# Designing a minibinder against a cupin domain

The target is a cupin type-1 domain-containing protein from Diacronema lutheri.

Target sequence: MTMARWRWPSCLAMLLMALFAAGEGVGTALLREDAFAKIWEFTLEPGEQTGVHVHEYDYHFAVVSPSTLRVFAANGTVLFDFEARGTFGLRLLGGELVPIVGELPAALPAAHAVKNVGSTAYREILFESKVSTNATWPRPPGLPERARRLLRSLGDALRSLGQGPAATAGRKAEL

Starting binder sequence: MLTYKELKSMGQSLIALVGLESPPEVTREAKRKLNKVIKALKNGDDNADDAIDDFEDFMEDAIDELER

In silico complex, binder last:
Amino acid sequence: MTMARWRWPSCLAMLLMALFAAGEGVGTALLREDAFAKIWEFTLEPGEQTGVHVHEYDYHFAVVSPSTLRVFAANGTVLFDFEARGTFGLRLLGGELVPIVGELPAALPAAHAVKNVGSTAYREILFESKVSTNATWPRPPGLPERARRLLRSLGDALRSLGQGPAATAGRKAEL
Amino acid sequence: MLTYKELKSMGQSLIALVGLESPPEVTREAKRKLNKVIKALKNGDDNADDAIDDFEDFMEDAIDELER
């Protein structure tokens, strides 16, 4: 709708503020909110990228339509890609999101952006838990195995970067 | 292949994951050892492998404590 000559651009500004408020947050649409949770739908077309958003809660999401997602730090640096399928759970600790369910390559900052770098439309349902219960939650399943896998991958990557000091050209992977 | 910055971020993520159920001193020491690794790699130190081994051994012990 084009705002012609209303003395108050209030209707368009209020609509735009409502759209931003409805879309502002970790999802595309807020489906439900109560005292315990926010439930969001999040969708992302191929090649589409979000703005930077900040997670304030522990959360889980279930992927409805899978794709490959690229995660960016707030400054635009690529953090990693991952195959978004199945379910994921993340715990918010000190401004970082620690994956406790699902296969993610690393923890990520609470403030980040996401791009659909796959060829299919992406859709998930995301559940934010308003109640932080770190002391009352049982140990996440597979935590030691998850940590060992990450440690192995990290160790391999560290040694790969450090090999060949006489061949400084071997740092081409940085390019 | 990952950059120094990406490797540090990955190490911080591992430390945070282990830290979910570890004393704060474990997190503090793990961060110190990770920083030593990254510094050794940036400087091209001959002892970079030793720093990596030390970090890995510390983290393996911390992970083993999660299973007890």

All structures and binding effects here are computed predictions, and none has been tested by experiment.

## Design 1

What happens when the starting binder receives tyrosine in place of Val18 and valine in place of Leu66?

Result: The pair is predicted to be severely damaging, so the starting binder remains the incumbent, the best design so far. Val18 only grazes target Ala147, while Leu66 rests on target Leu143 and hydrogen-bonds through its backbone to Arg139. The variant has no reliable pose, and neither change can be singled out.

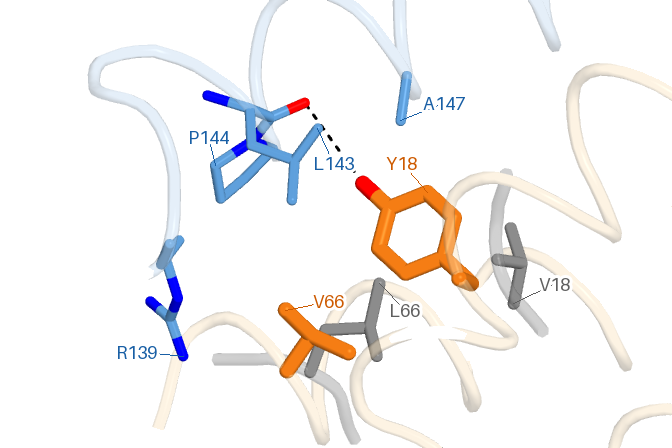
Valine in place of Leu66 and tyrosine in place of Val18 near target Arg139, Leu143, Pro144 and Ala147, with old side chains gray, new ones orange and target residues blue. The close-ups each come from a single predicted structure, whose polar contacts are dashed; the text follows the consensus of the predictions, so the two can differ.

## Design 2

What about phenylalanine in place of Met1, with arginine in place of Phe55?

Result: The prediction is heavy damage, and both are dropped. Met1 lies against target Leu161, and Phe55, in the binder's third helix, against target Leu154. Putting a charge on that hydrophobic surface may be costly, but the modelled placement is too uncertain to assign blame.

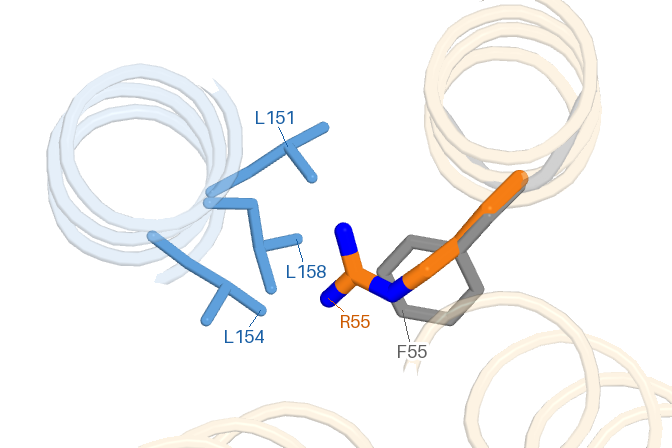
Arginine in place of Phe55, overlaid on the earlier pose beside target Leu151, Leu154 and Leu158.

## Design 3

How does the third helix respond to threonine in place of Asp49 and methionine in place of Glu67?

Result: This combination is predicted to be damaging and is set aside. Binder position 49 makes no lasting target contact either way. Methionine keeps Glu67's packing on target Pro144 but gives up its salt bridge to Arg148, perhaps outweighing relief from the like charge of target Glu145. Binder Ser13 and Leu20 also lose contacts.

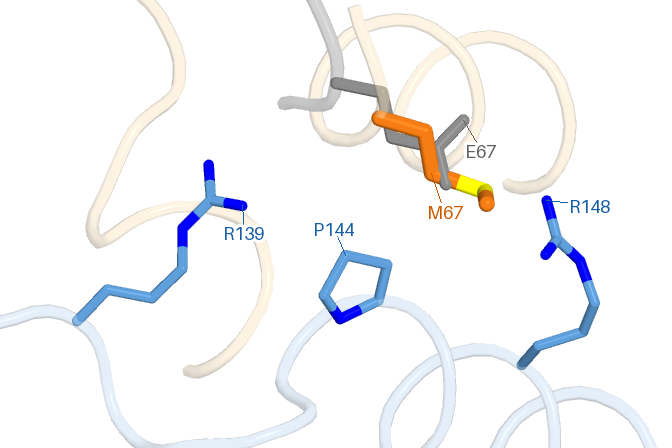
Methionine in place of Glu67, with target Arg139, Pro144 and Arg148.

## Design 4

In the first helix, what follows from phenylalanine in place of Ser13 and isoleucine in place of Leu17?

Result: A damaging effect is predicted, and the incumbent stays. The binder shifts. Position 13 trades target Ala106 and Ala107, including a hydrogen bond to the Ala107 backbone, for Phe127 and Leu150. Position 17 keeps target Leu143 but exchanges Arg146 and Ala147 for His60 and Phe127. The new packing apparently fails to repay these losses.

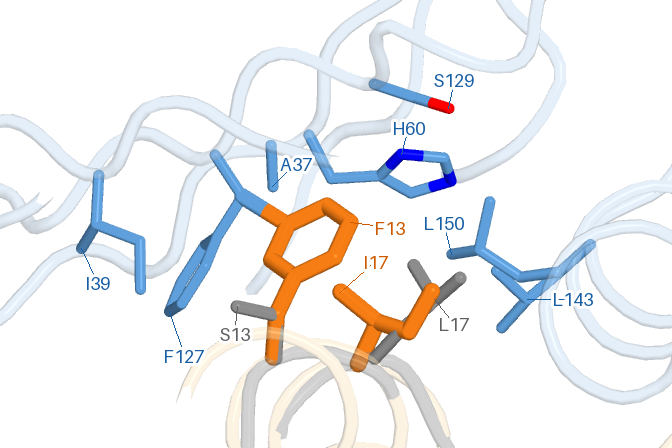
Phenylalanine in place of Ser13 and isoleucine in place of Leu17 near target His60, Phe127, Leu143 and Leu150, with the old binder overlaid on the new pose.

## Design 5

What does aspartate in place of Ile63 do in the third helix?

Result: It is predicted to be highly damaging and is discarded. Ile63 nestles among target Pro144, Ala147, Arg148 and Leu151, whereas the aspartate variant cannot be placed with confidence. Despite the nearby arginine, a carboxylate probably pays too much to shed its water in this largely nonpolar spot.

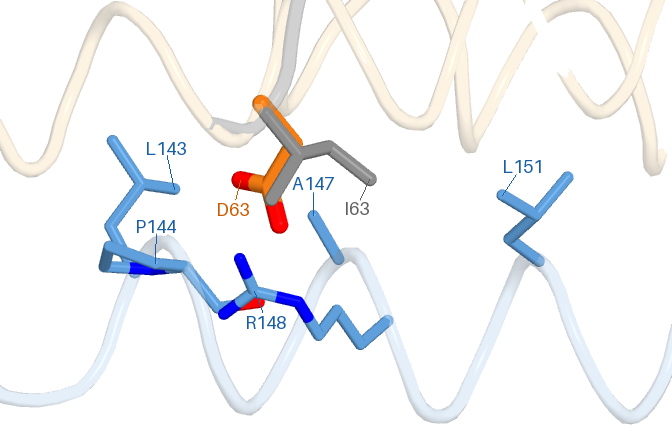
Aspartate in place of Ile63, overlaid on the earlier pose among target Leu143, Pro144, Ala147, Arg148 and Leu151.

## Design 6

One residue along, how does serine in place of Asp64 fare?

Result: Serine is predicted to be tolerated, but brings no gain and is not kept. The salt bridge to target Arg148 becomes a hydrogen bond. A neutral polar partner seems sufficient here, perhaps because binder Glu67 still supplies a countercharge.

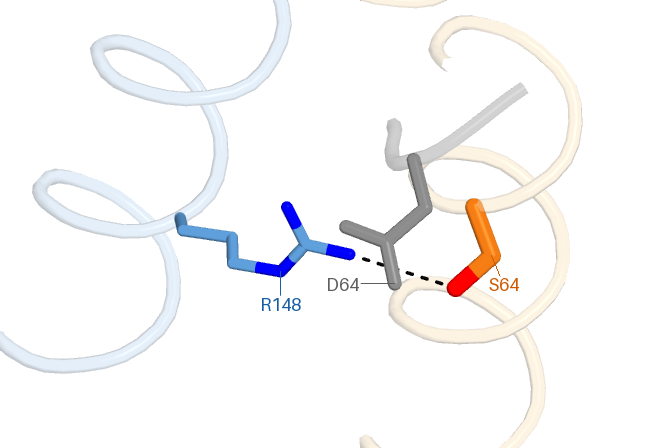
Serine in place of Asp64, beside target Arg148.

## Design 7

What comes of lysine in place of Leu2 together with asparagine in place of Ser13?

Result: The pair is predicted to be advantageous, and this design becomes the incumbent. In the binder's opening loop, position 2 brushes the target only lightly before and after. Asn13 retains packing on target Ala106 and Ala107 but hydrogen-bonds to the backbone of Leu104, while binder Ser9 takes over bonding to Ala107. Binder Met10 loses touch with target Leu150. The richer hydrogen bonding is a plausible cause, though neither change is tested alone.

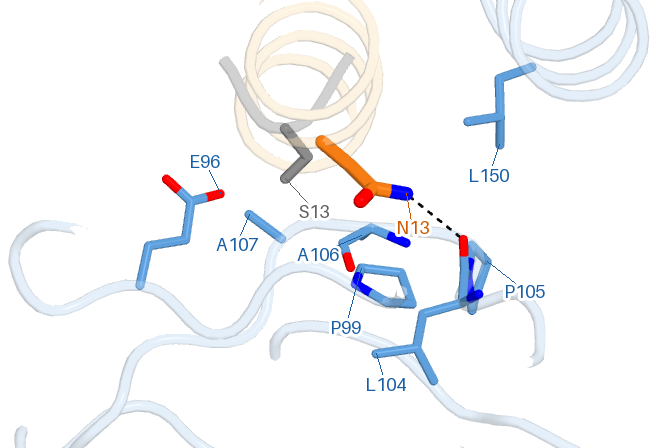
Asparagine in place of Ser13, with nearby target residues including Leu104, Pro105, Ala106 and Ala107.

## Design 8

What is the effect of alanine in place of Leu17, in the first helix?

Result: The predicted damage is large, so leucine stays. Leu17 packs against target Leu143, Arg146 and Ala147, and alanine holds none of them steadily. The binder moves, and its Ser9 and Asn13 lose their hydrogen bonds to the target loop. This suggests that leucine's bulk helps position the whole helix.

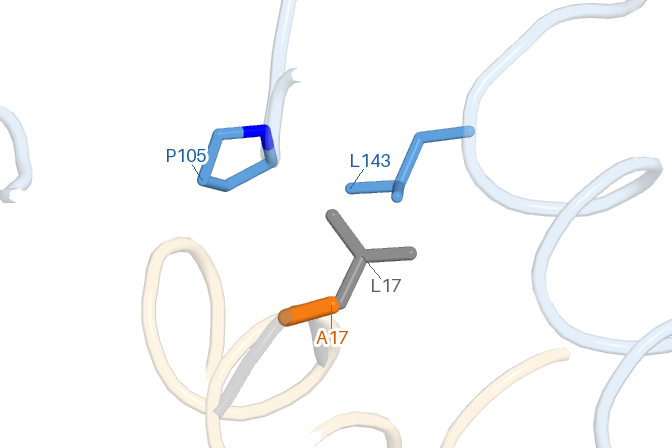
Alanine in place of Leu17 near target Pro105 and Leu143, with the old binder overlaid on the new pose.

## Design 9

Near the end of the third helix, what about isoleucine in place of Leu66?

Result: This change is predicted to be damaging and is not adopted. Both residues touch target Leu143 and make the backbone hydrogen bond to Arg139, although binder Ile63 loses contact with target Leu151. The contacts explain little; isoleucine's branching close to the backbone may suit this helical position less well.

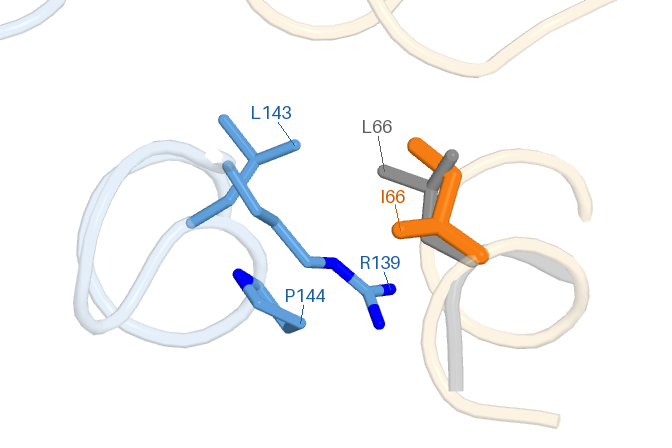
Isoleucine in place of Leu66, with target Arg139, Leu143 and Pro144.

## Design 10

How do arginine in place of Gln12 and tyrosine in place of Asn43 compare with the incumbent?

Result: They are predicted to be tolerated, with no clear benefit, and neither is retained. Arg12 turns a glancing contact with target Glu96 into a salt bridge, while position 43, in the second helix, loses a faint contact with target Arg171. An added ion pair need not help, since charged groups are already well satisfied by water.

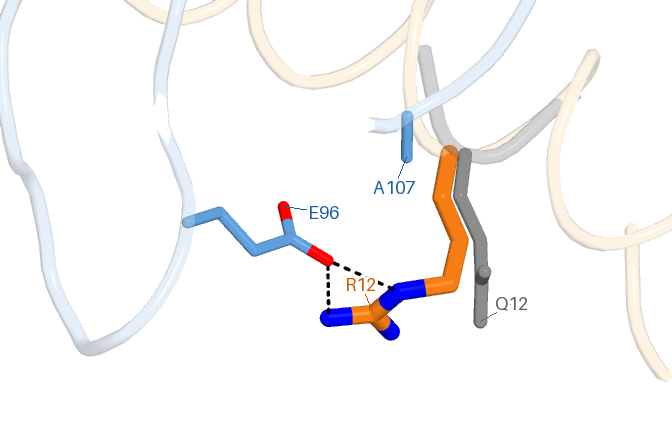
Arginine in place of Gln12, with target Glu96 and Ala107.

## Design 11

Suppose the binder takes leucine in place of Met1 and tyrosine in place of Phe55: what then?

Result: Together they are predicted to be damaging, leaving the incumbent unchanged. Leu1 gives up methionine's packing on target Leu161 and merely skims Ser160. Tyr55 still meets target Leu154 but brings a hydroxyl toward a nonpolar surface. Either could account for the decline.

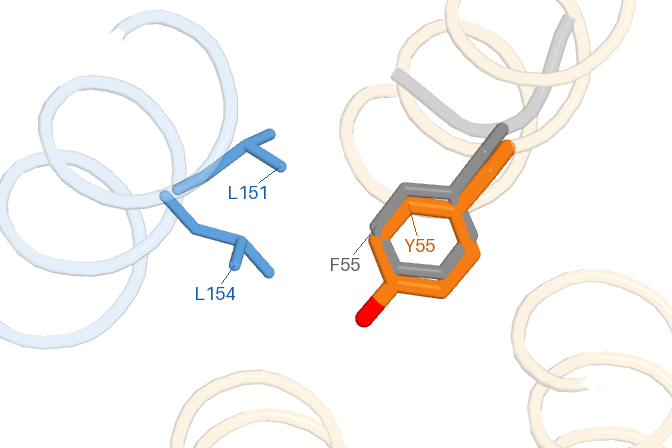
Tyrosine in place of Phe55, with target Leu151 and Leu154.

## Design 12

Does glutamate in place of Lys39, in the second helix, make a difference?

Result: The charge reversal is predicted to be tolerated, essentially neutral, and is not carried forward. Neither side chain engages the target consistently. Binder Ile63 again loses target Leu151, so that loss alone is unlikely to explain design 9.

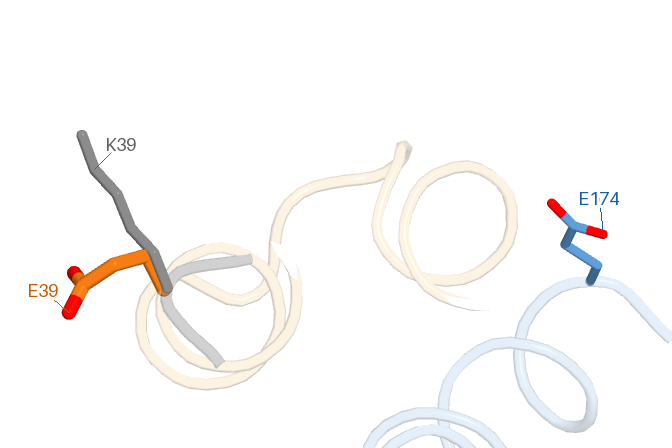
Glutamate in place of Lys39, with target Glu174.

## Design 13

What does leucine in place of Glu67 do on its own?

Result: Leucine is predicted to be damaging, and glutamate remains. Packing on target Pro144 survives but the salt bridge to Arg148 goes, and new contacts from binder Ala16 and Leu41 do not compensate. Read alongside design 3, this suggests that the charge at position 67 matters.

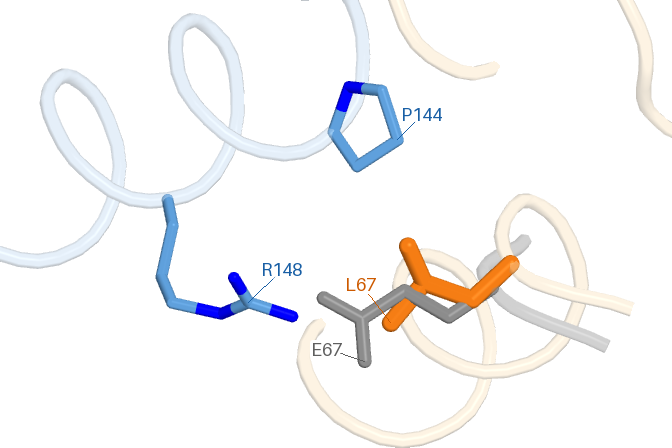
Leucine in place of Glu67, with target Pro144 and Arg148.

## Design 14

Early in the first helix, what results from glutamine in place of Glu6?

Result: The change is predicted to be advantageous and joins the incumbent. Glu6 only just reaches target Val78 and Leu79, whereas Gln6 settles against Leu79. A neutral amide of similar size is probably easier to hold beside a hydrophobic residue than a carboxylate.

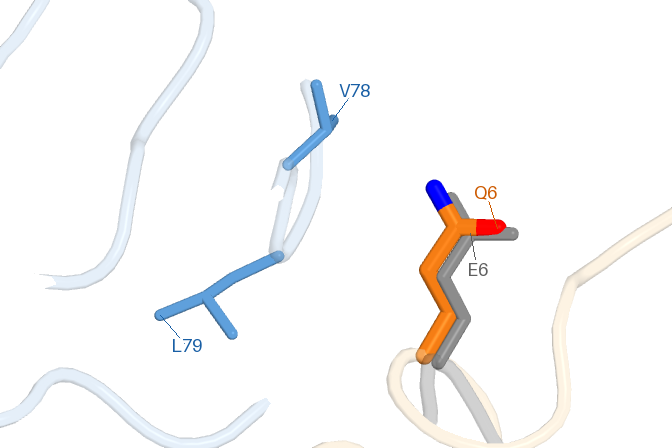
Glutamine in place of Glu6, with target Val78 and Leu79.

## Design 15

How does the binder fare with alanine in place of both Tyr4 and Leu17?

Result: Severe damage is predicted, and both are rejected. Ala4 scarcely reaches target Leu161, on which tyrosine packs, and Ala17 keeps only a trace of contact with target Leu143. Binder Ser9 loses its bonds to target Ala107. Design 8 suggests that the change at 17 could suffice, so Tyr4's share is unknown.

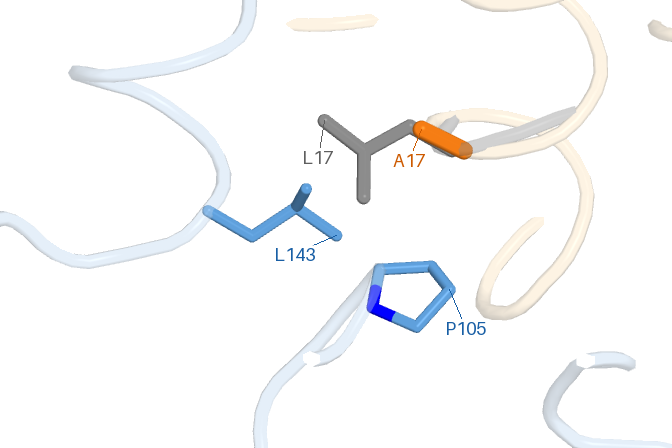
Alanine in place of Leu17 near target Pro105 and Leu143, with the old binder superposed on the new pose.

## Design 16

What happens with asparagine in place of Lys8, in the first helix?

Result: It is predicted to be damaging, so lysine is kept. Neither residue has a stable target contact, leaving the interface without an explanation. Asparagine's weaker preference for helices is one possibility.

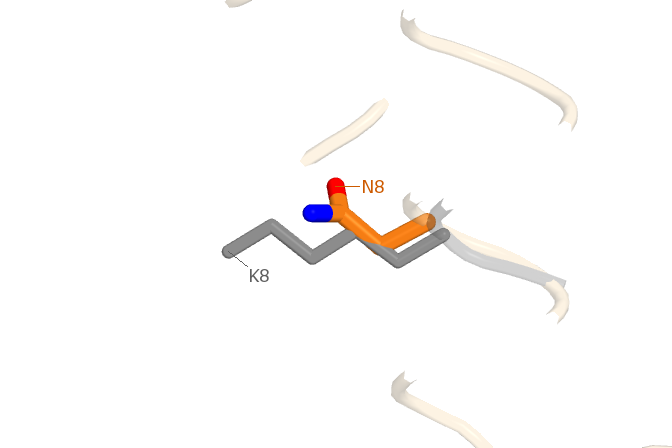
Asparagine in place of Lys8, with no target residue near enough to be drawn.

## Design 17

What about phenylalanine in place of Ile63?

Result: The ring is predicted to be strongly damaging and is not kept. Isoleucine's fit among target Pro144, Ala147, Arg148 and Leu151 gives way to a model with no dependable pose. Since aspartate also fares badly, the site seems to select for shape as well as hydrophobicity.

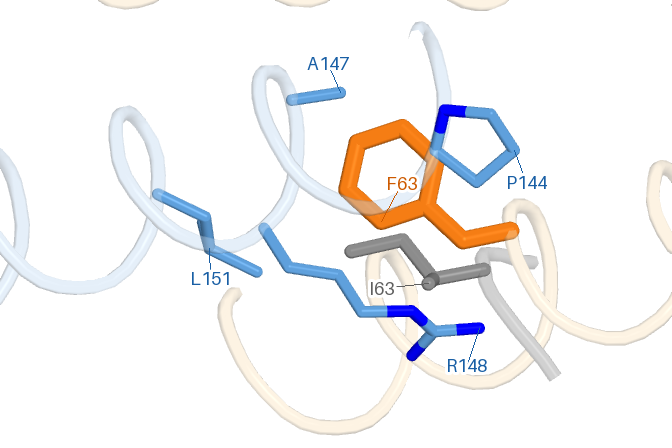
Phenylalanine in place of Ile63, with target Pro144, Ala147, Arg148 and Leu151.

## The overall best and what the target favors

Design 14 is the best, carrying lysine in place of Leu2, glutamine in place of Glu6 and asparagine in place of Ser13. It is predicted to bind far better than the starting binder, with a confidently modelled interface.

Final binder sequence: MKTYKQLKSMGQNLIALVGLESPPEVTREAKRKLNKVIKALKNGDDNADDAIDDFEDFMEDAIDELER

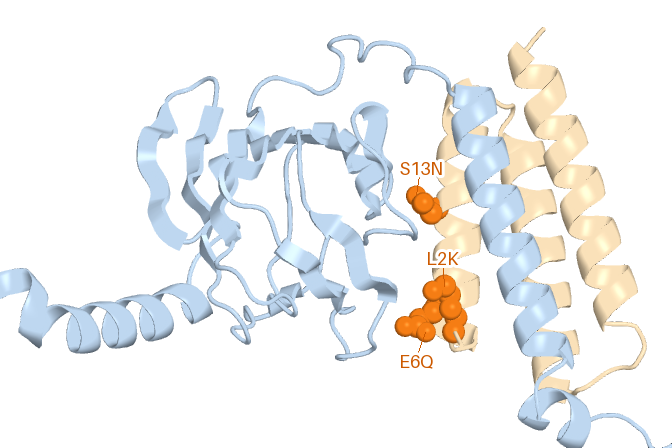
The final complex, with the target pale blue, the binder pale orange and side chains that differ from the start as orange spheres.

The predictions favor a close hydrophobic fit along the target's helical stretch from Leu143 to Leu161. Binder Leu17 and Ile63 have the strongest support, and leucine is preferred to isoleucine at 66. Binder Met1, Tyr4, Leu7, Met10, Leu14 and Phe55 extend this surface, though none is tested alone.

Around that core, the models favor neutral polar binder residues: glutamine at 6 against target Leu79, and probably asparagine at 13, which with Ser9 bonds to the backbone of the target's Leu104 to Ala107 loop. Acidic binder residues meet the target's arginines, with Glu21 at Arg139, Asp53 and Glu56 at Arg159, and Glu60, Asp64 and Glu67 at Arg148. Of these, Glu67 appears worth keeping, while position 64 accepts serine.

The predictions argue against shrinking binder Leu17, putting aspartate or phenylalanine at 63, making 67 hydrophobic, or assuming that a position without target contacts, such as Lys8, is free to change.